A binder to this site on the DUF6922 domain-containing protein had to cover aromatic and aliphatic side chains on helices while also accommodating charged residues and the polar backbone of a loop. Burying nonpolar surface is generally favorable, but a polar group that loses its water needs a new partner. All structures and changes in binding described here came from computation, not experiment.

Target sequence: MQHDSGILSQFSKHLFWDIDTFELDINVHAKFIISKVIQYGNYTDWKLLVKCYGINLIVKNAQKIRELDKRTASFLAIIGEVPKASFLCYSTKPSTPKHWGF

Starting nanobody sequence: QVQLVESGGGLVQAGGSLKVSCAASGRPVSEYTVAWFRQAPGKEREFVSGIHFLDVTFYADSVKGRFTISRDNTKNTVSLQMDSLKPEDTAVYYCAANNNVNFGRLGPEDMDYWGQGTQVTVSS

Co-folded model of the target and the binder:
Amino acid sequence: MQHDSGILSQFSKHLFWDIDTFELDINVHAKFIISKVIQYGNYTDWKLLVKCYGINLIVKNAQKIRELDKRTASFLAIIGEVPKASFLCYSTKPSTPKHWGF
Amino acid sequence: QVQLVESGGGLVQAGGSLKVSCAASGRPVSEYTVAWFRQAPGKEREFVSGIHFLDVTFYADSVKGRFTISRDNTKNTVSLQMDSLKPEDTAVYYCAANNNVNFGRLGPEDMDYWGQGTQVTVSS
Repeated sequence: MQHDSGILSQFSKHLFWDIDTFELDINVHAKFIISKVIQYGNYTDWKLLVKCYGINLIVKNAQKIRELDKRTASFLAIIGEVPKASFLCYSTKPSTPKHWGF
Repeated sequence: QVQLVESGGGLVQAGGSLKVSCAASGRPVSEYTVAWFRQAPGKEREFVSGIHFLDVTFYADSVKGRFTISRDNTKNTVSLQMDSLKPEDTAVYYCAANNNVNFGRLGPEDMDYWGQGTQVTVSS
């Protein structure tokens, strides 16, 4: 709570179009917020994200984003000083059928 | 709101060099991803090179190794140095900008602001 309702309202409105920002907590929902900013945010959103979490925590959560653009992941790997392969978006392709046979 | 104006186009012989510049006004260029696109007659506008506000650069395969993009925050410009020019580089060159974090947002449809373009003609 301490300041999450105030700082969350500073992010671009389109990031949270399907949810009331008062239901988000900056600490509990860090992965969700980071994911939205990295995928759909702008310059101001990035600055706020770094201020809220710092590079290391941003990178740690971004590693878990399967659908992350690979170029974005490569950049985050550089600034986070982690291997590119540690990002789920570089995960192995499905080798067995799911709902579409790939 | 940012306004973009290209300059530096012209006629050059194949194998030559030319530098085009994109001057931004209204906002610092350091807040934007700036990309160069080009359009030859009868063709669709294509991505050439870009520089993200996080300082990462991108190049189309067709220009990699020949073109260099740079940003000068003091002059509020982004420039494209074009070396080893070929006749197929002949086009109108446009600078465009967005402020998206996502590095995959470099298509023409992803750009919010456009310059008017500058003609580059490479003669054989």

Residues were numbered sequentially along each chain, not by an antibody scheme. At the start, the binder's CDR1 loop met target Y43, CDR2 covered Y43, W46, R71 and F75, and CDR3 spanned the G41 loop and the helix carrying T72. Each variant was made from the baseline, the best design up to that point, and compared with it.

## V101I

V101I in CDR3 scored below the baseline. Valine had nestled against target I38, G41, N42 and W46, with a backbone hydrogen bond to G41. Isoleucine kept all of these and also reached V37, so its extra carbon may have crowded a recess that was already filled.

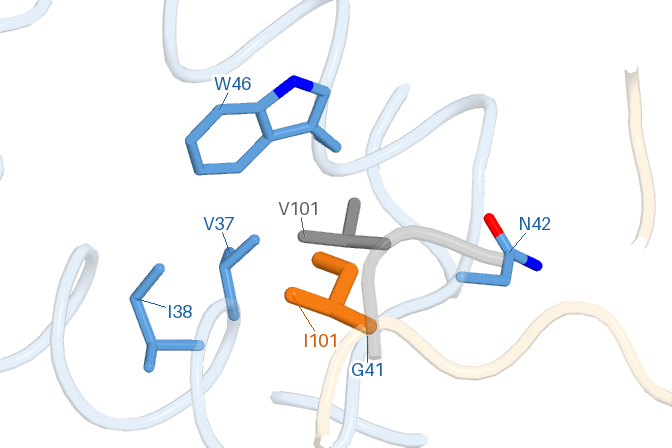
Binder V101I near target V37, I38, G41, N42 and W46, with the old side chain gray, the new one orange and target residues blue. Dashes in these pictures mark polar contacts in a single prediction; the discussion ignores those that don't recur across predictions.

## L54I+N102E

L54I+N102E came out far behind in the prediction. Binder L54 in CDR2 had rested on target W46 and F75, while N102 in CDR3 had hydrogen-bonded to the target Q39 backbone. The variant could not be placed reliably. Glutamate lacks asparagine's side-chain donor and isoleucine branches closer to the backbone, so either could have been responsible.

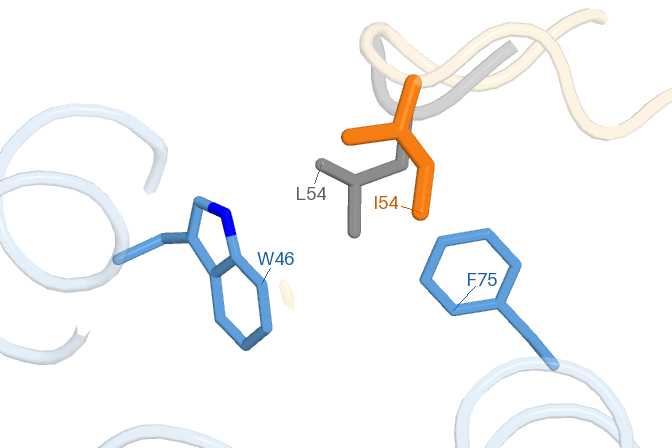
Binder L54I, superimposed on the earlier pose, beside target W46 and F75.

## E31T+N102M

The predicted effect of E31T+N102M was strongly negative, and no dependable binding geometry emerged. Threonine shortened the CDR1 side chain that had lain against target Y43, and methionine removed the amide that had met target Q39. Both variants that replaced binder N102 thus lost a defined pose, although neither isolated that substitution.

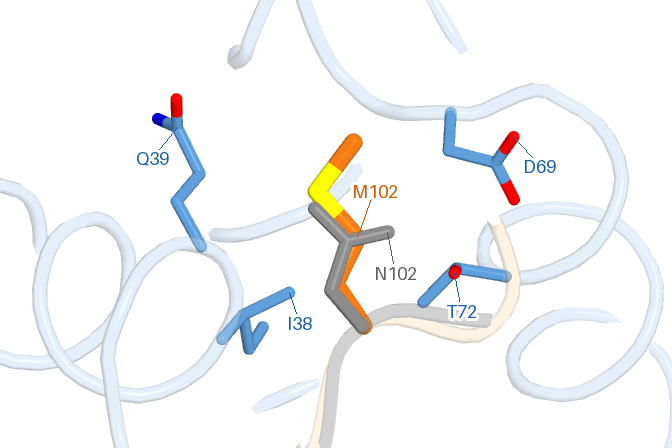
Binder N102M with target I38, Q39, D69 and T72.

## N100Y

N100Y came out ahead in the prediction and became the baseline. This CDR3 residue only grazed target G41 and N42, whether as asparagine or as tyrosine. The ring might have steadied the binder's own loop, but the contacts did not explain the gain.

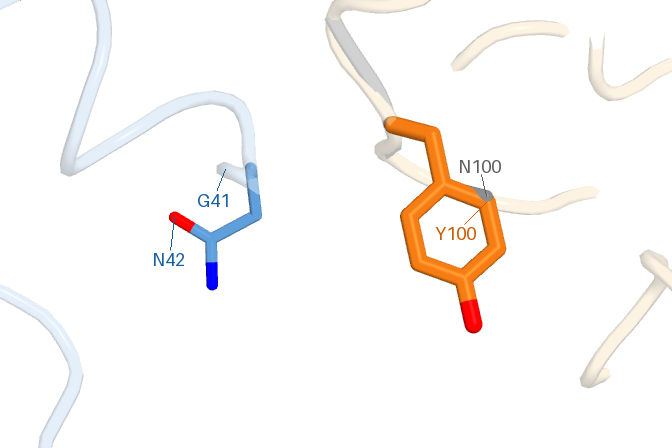
Binder N100Y beside target G41 and N42.

## V56F

V56F scored below the new baseline. The CDR2 valine had touched target F75, and phenylalanine extended the contact to I78. An aromatic ring was chemically suited to this nonpolar surface, which suggested that the cost lay in accommodating its bulk.

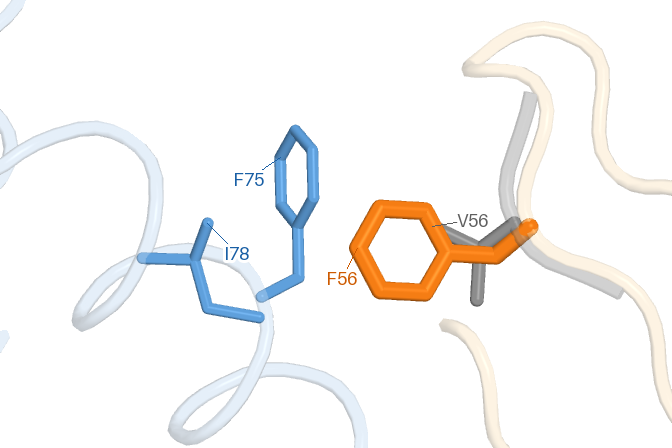
Binder V56F with target F75 and I78.

## V56L

With V56L, the design fell far behind in the prediction. Leucine met target F75 as valine had and found no further partner. Its different branching may have fitted poorly, though the unchanged contact left the size of the loss unexplained.

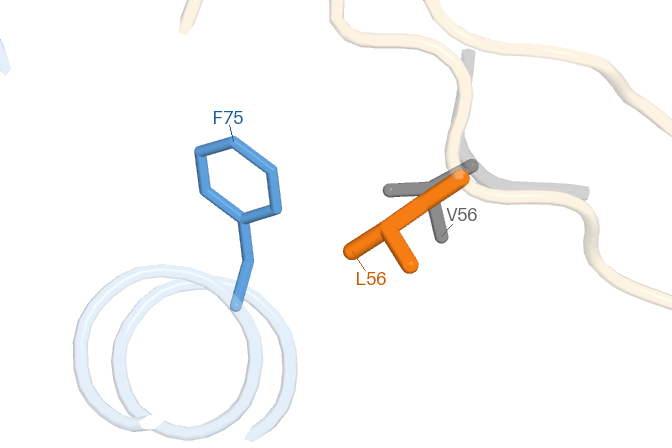
Binder V56L next to target F75.

## P28T+R105Y

P28T+R105Y had a negative predicted effect. Neither binder P28 in CDR1 nor R105 in CDR3 had engaged the target consistently; threonine stayed clear, and tyrosine merely brushed target Q39 and Y40. Binder H52, N102 and G104 gained contacts with target F75, Q39 and D69, respectively, while binder F103 lost its packing against target T72. These shifts could not be assigned to either substitution.

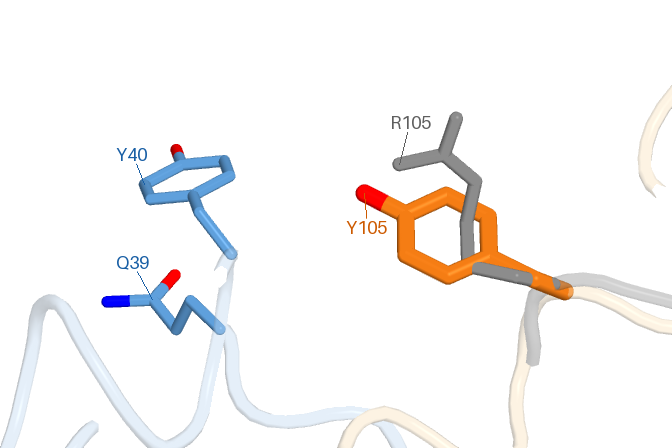
Binder R105Y near target Q39 and Y40.

## F58I

F58I scored about level with the baseline and was not kept. Both side chains at this CDR2 position lay against target R71, so that contact did not require a ring. Binder H52 and V56 picked up target F75 and I78, respectively, while binder F103 lost packing with target T72 and F75, changes that may have canceled out.

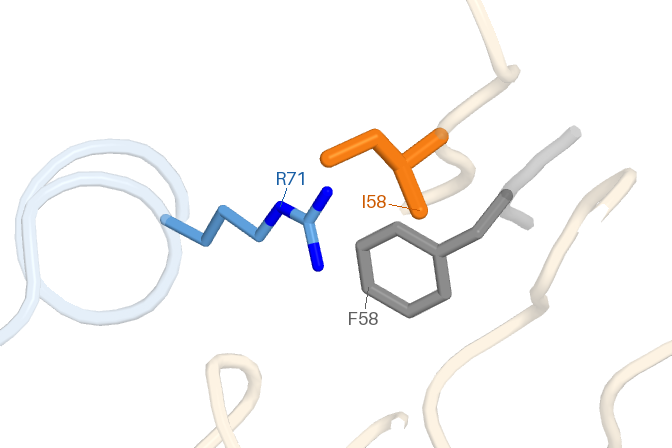
Binder F58I beside target R71.

## V56F+F58A

V56F+F58A scored above the baseline, and both substitutions were carried forward with N100Y. Binder F56 now spread over target F75, I78 and I79, and A58 still reached target R71. Binder H52 gained contact with target F75, binder L106 met R71, and the binder G104 backbone hydrogen-bonded to target D69, although binder F103 no longer packed against target T72.

V56F alone had been unfavorable on the same baseline, so its value depended on position 58. Removing the neighboring ring plausibly gave F56 room to settle along the helix. F58A was not tried alone, leaving its independent effect unknown.

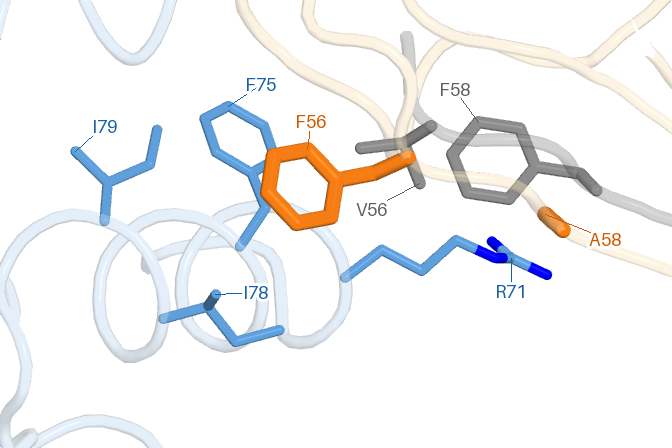
Binder V56F+F58A with target R71, F75, I78 and I79.

## F56M

The predicted effect of F56M was negative. Methionine retained target F75 but gave up I78 and I79, and binder H52 and F103 both lost contact with F75. With alanine at position 58, a broad, rigid ring appeared to cover this patch better than a flexible chain.

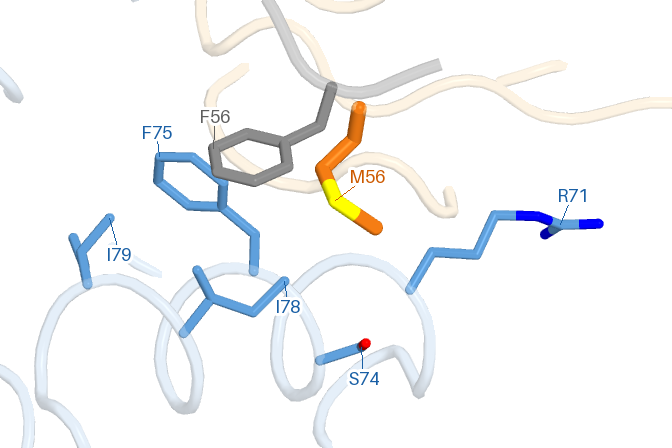
Binder F56M among target R71, S74, F75, I78 and I79.

## F103L

F103L scored far below the baseline. The CDR3 phenylalanine had lain against target R71 and F75, with its backbone hydrogen-bonded to T72. Leucine preserved these contacts and added packing with T72, but binder L106 lost target R71. A flat aromatic face probably suited the arginine and the target's ring in a way that aliphatic bulk could not.

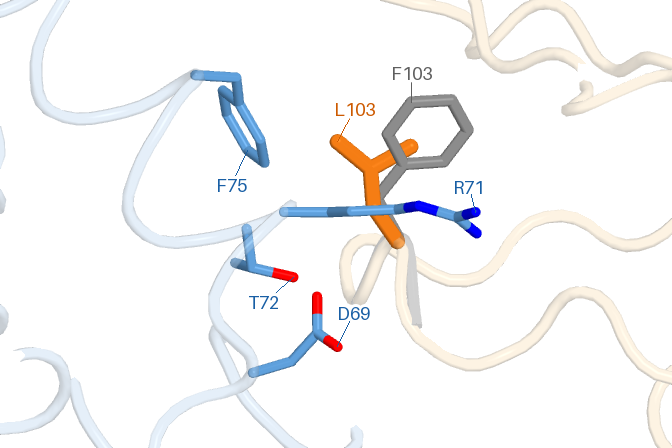
Binder F103L with target D69, R71, T72 and F75.

## H52F

H52F in CDR2 had a strongly negative predicted effect. Histidine had contacted target F75, whereas phenylalanine only skimmed Y43. Binder E31, L54 and F56 also lost target Y43, W46 and I79, respectively. Such scattered losses suggested that the larger, nonpolar ring disturbed how the loops sat on the target.

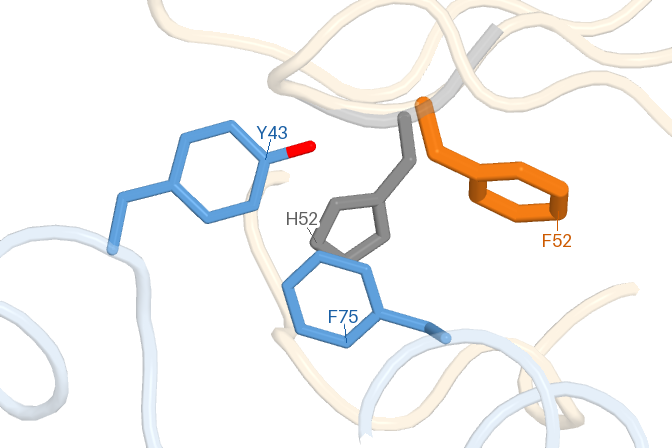
Binder H52F near target Y43 and F75.

## G104R

The prediction put G104R far behind the baseline. The glycine's backbone hydrogen bond to target D69 gave way to simple packing, despite the opposite charges of arginine and aspartate. Binder F103 lost target F75, and binder L106 lost target R71. Glycine's small size or backbone freedom may have been needed for CDR3 to approach closely.

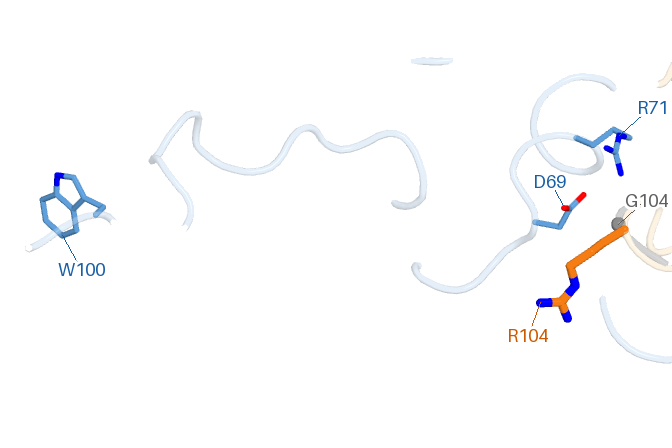
Binder G104R with target D69, R71 and W100.

## S30A+N99W

S30A+N99W scored far below the baseline, and its placement on the target was uncertain. Binder S30 in CDR1 had scarcely reached target Y43, whereas N99 in CDR3 had joined that residue through a backbone-to-backbone hydrogen bond. A bulky indole disrupting this close approach seemed the likelier cause, but the substitutions were not separated.

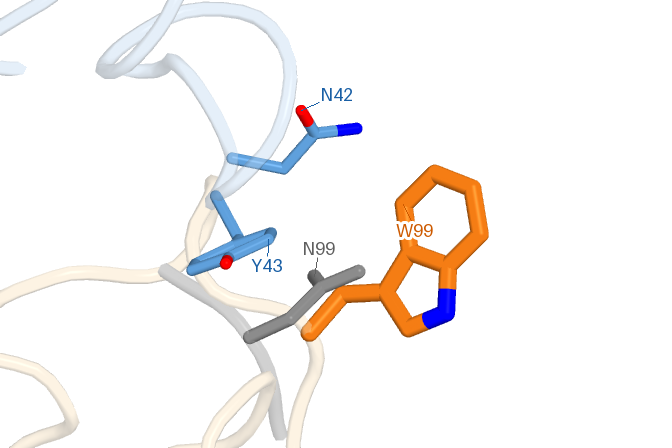
Binder N99W, superimposed on the earlier pose, beside target N42 and Y43.

## F103Y+D110T

For F103Y+D110T, both in CDR3, the predicted effect was strongly negative. Tyrosine kept the phenylalanine's contacts and added a backbone hydrogen bond to target R71, while binder position 110 remained outside the interface. Binder N102, however, exchanged its hydrogen bonds to target Q39 and T72 for bonding to D69. The added hydroxyl may have shifted the loop, although D110T could also have contributed.

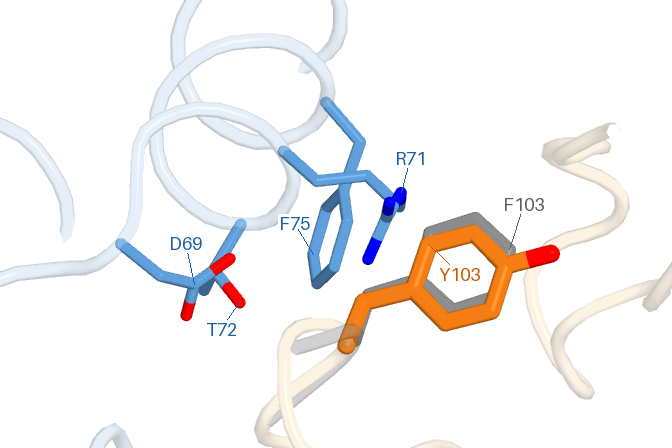
Binder F103Y among target D69, R71, T72 and F75.

## F53Y

F53Y came out far behind in the prediction. The CDR2 phenylalanine had touched both target Y43 and W46, but tyrosine retained only Y43. A hydroxyl is costly to bury without a partner, and it may have drawn the ring away from the tryptophan.

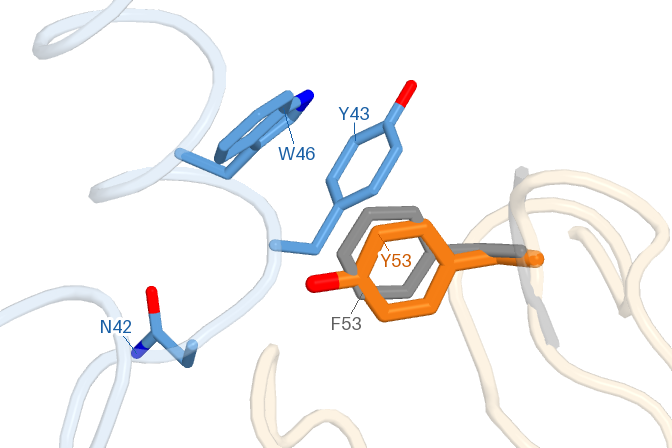
Binder F53Y with target N42, Y43 and W46.

## G107K+D110Q

G107K+D110Q left the prediction essentially unchanged and was not adopted. Neither CDR3 position made lasting contact with the target before or after. Adding a positive charge and removing a negative one was probably tolerated because both lay outside the interface.

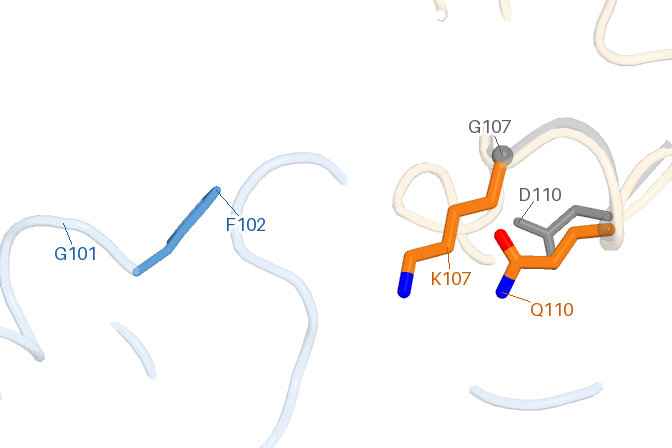
Binder G107K+D110Q with target G101 and F102.

## E109K

E109K scored on a par with the baseline, which was retained. Neither glutamate nor lysine had a persistent target partner at this CDR3 position, consistent with a full charge reversal making little difference.

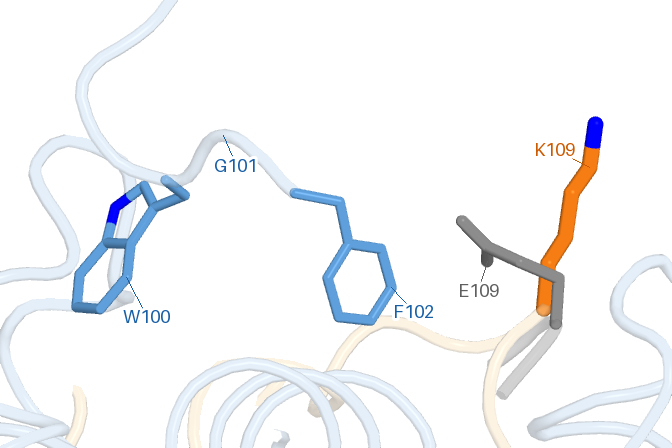
Binder E109K with target W100, G101 and F102.

## F103M+L106W

F103M+L106W came out behind in the prediction. Methionine kept target R71, T72 and F75 as partners, adding packing with T72 and a backbone hydrogen bond to R71. Binder position 106 traded target R71 for target W100. In CDR2, H52 lost target F75 and F56 lost target I79, so the paired CDR3 substitutions appeared to loosen the neighboring loop's fit.

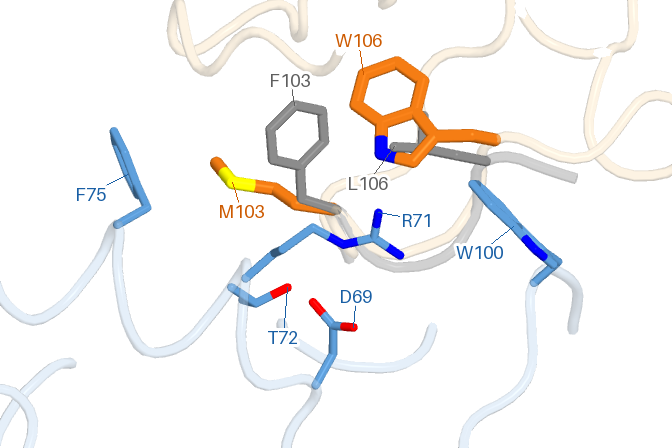
Binder F103M+L106W with target D69, R71, T72, F75 and W100.

## The final design and the target's preferences

The best design carried V56F+F58A+N100Y. It scored far above the starting nanobody in predicted binding, and its interface was modelled with confidence.

Final sequence: QVQLVESGGGLVQAGGSLKVSCAASGRPVSEYTVAWFRQAPGKEREFVSGIHFLDFTAYADSVKGRFTISRDNTKNTVSLQMDSLKPEDTAVYYCAANNYVNFGRLGPEDMDYWGQGTQVTVSS

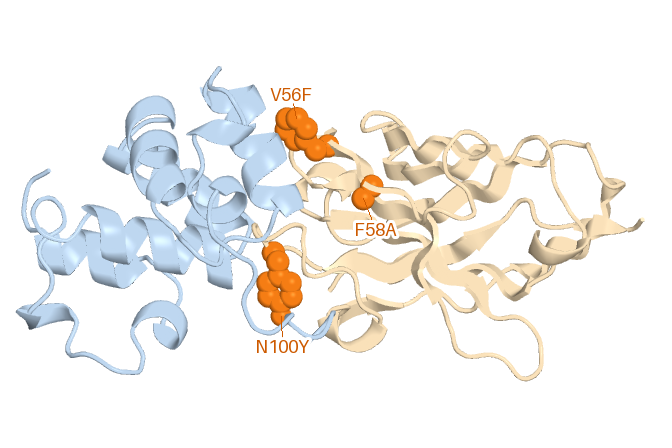
The whole final complex, with the target pale blue, the binder pale orange and the side chains of V56F+F58A+N100Y as orange spheres.

The predictions favored closely fitted nonpolar cover for the target's aromatic residues: binder F53 against target Y43 and W46, binder L54 across W46 and F75, and binder F103 against target R71 and F75. Histidine was preferred to phenylalanine at binder position 52. Phenylalanine at 56 extended the cover to target I78 and I79, but was favored only alongside the small alanine at 58.

In CDR3, they favored compact residues where the binder hydrogen-bonded to the target, namely N99, V101, N102 and G104, although the evidence for both asparagines came from paired substitutions. Tyrosine at binder position 100 helped for reasons the contacts did not reveal, and positions 107, 109 and 110 tolerated changes in charge. The predictions argued against enlarging binder residues 52, 101 or 104, adding a hydroxyl to F53, or replacing the ring of F103 with an aliphatic chain.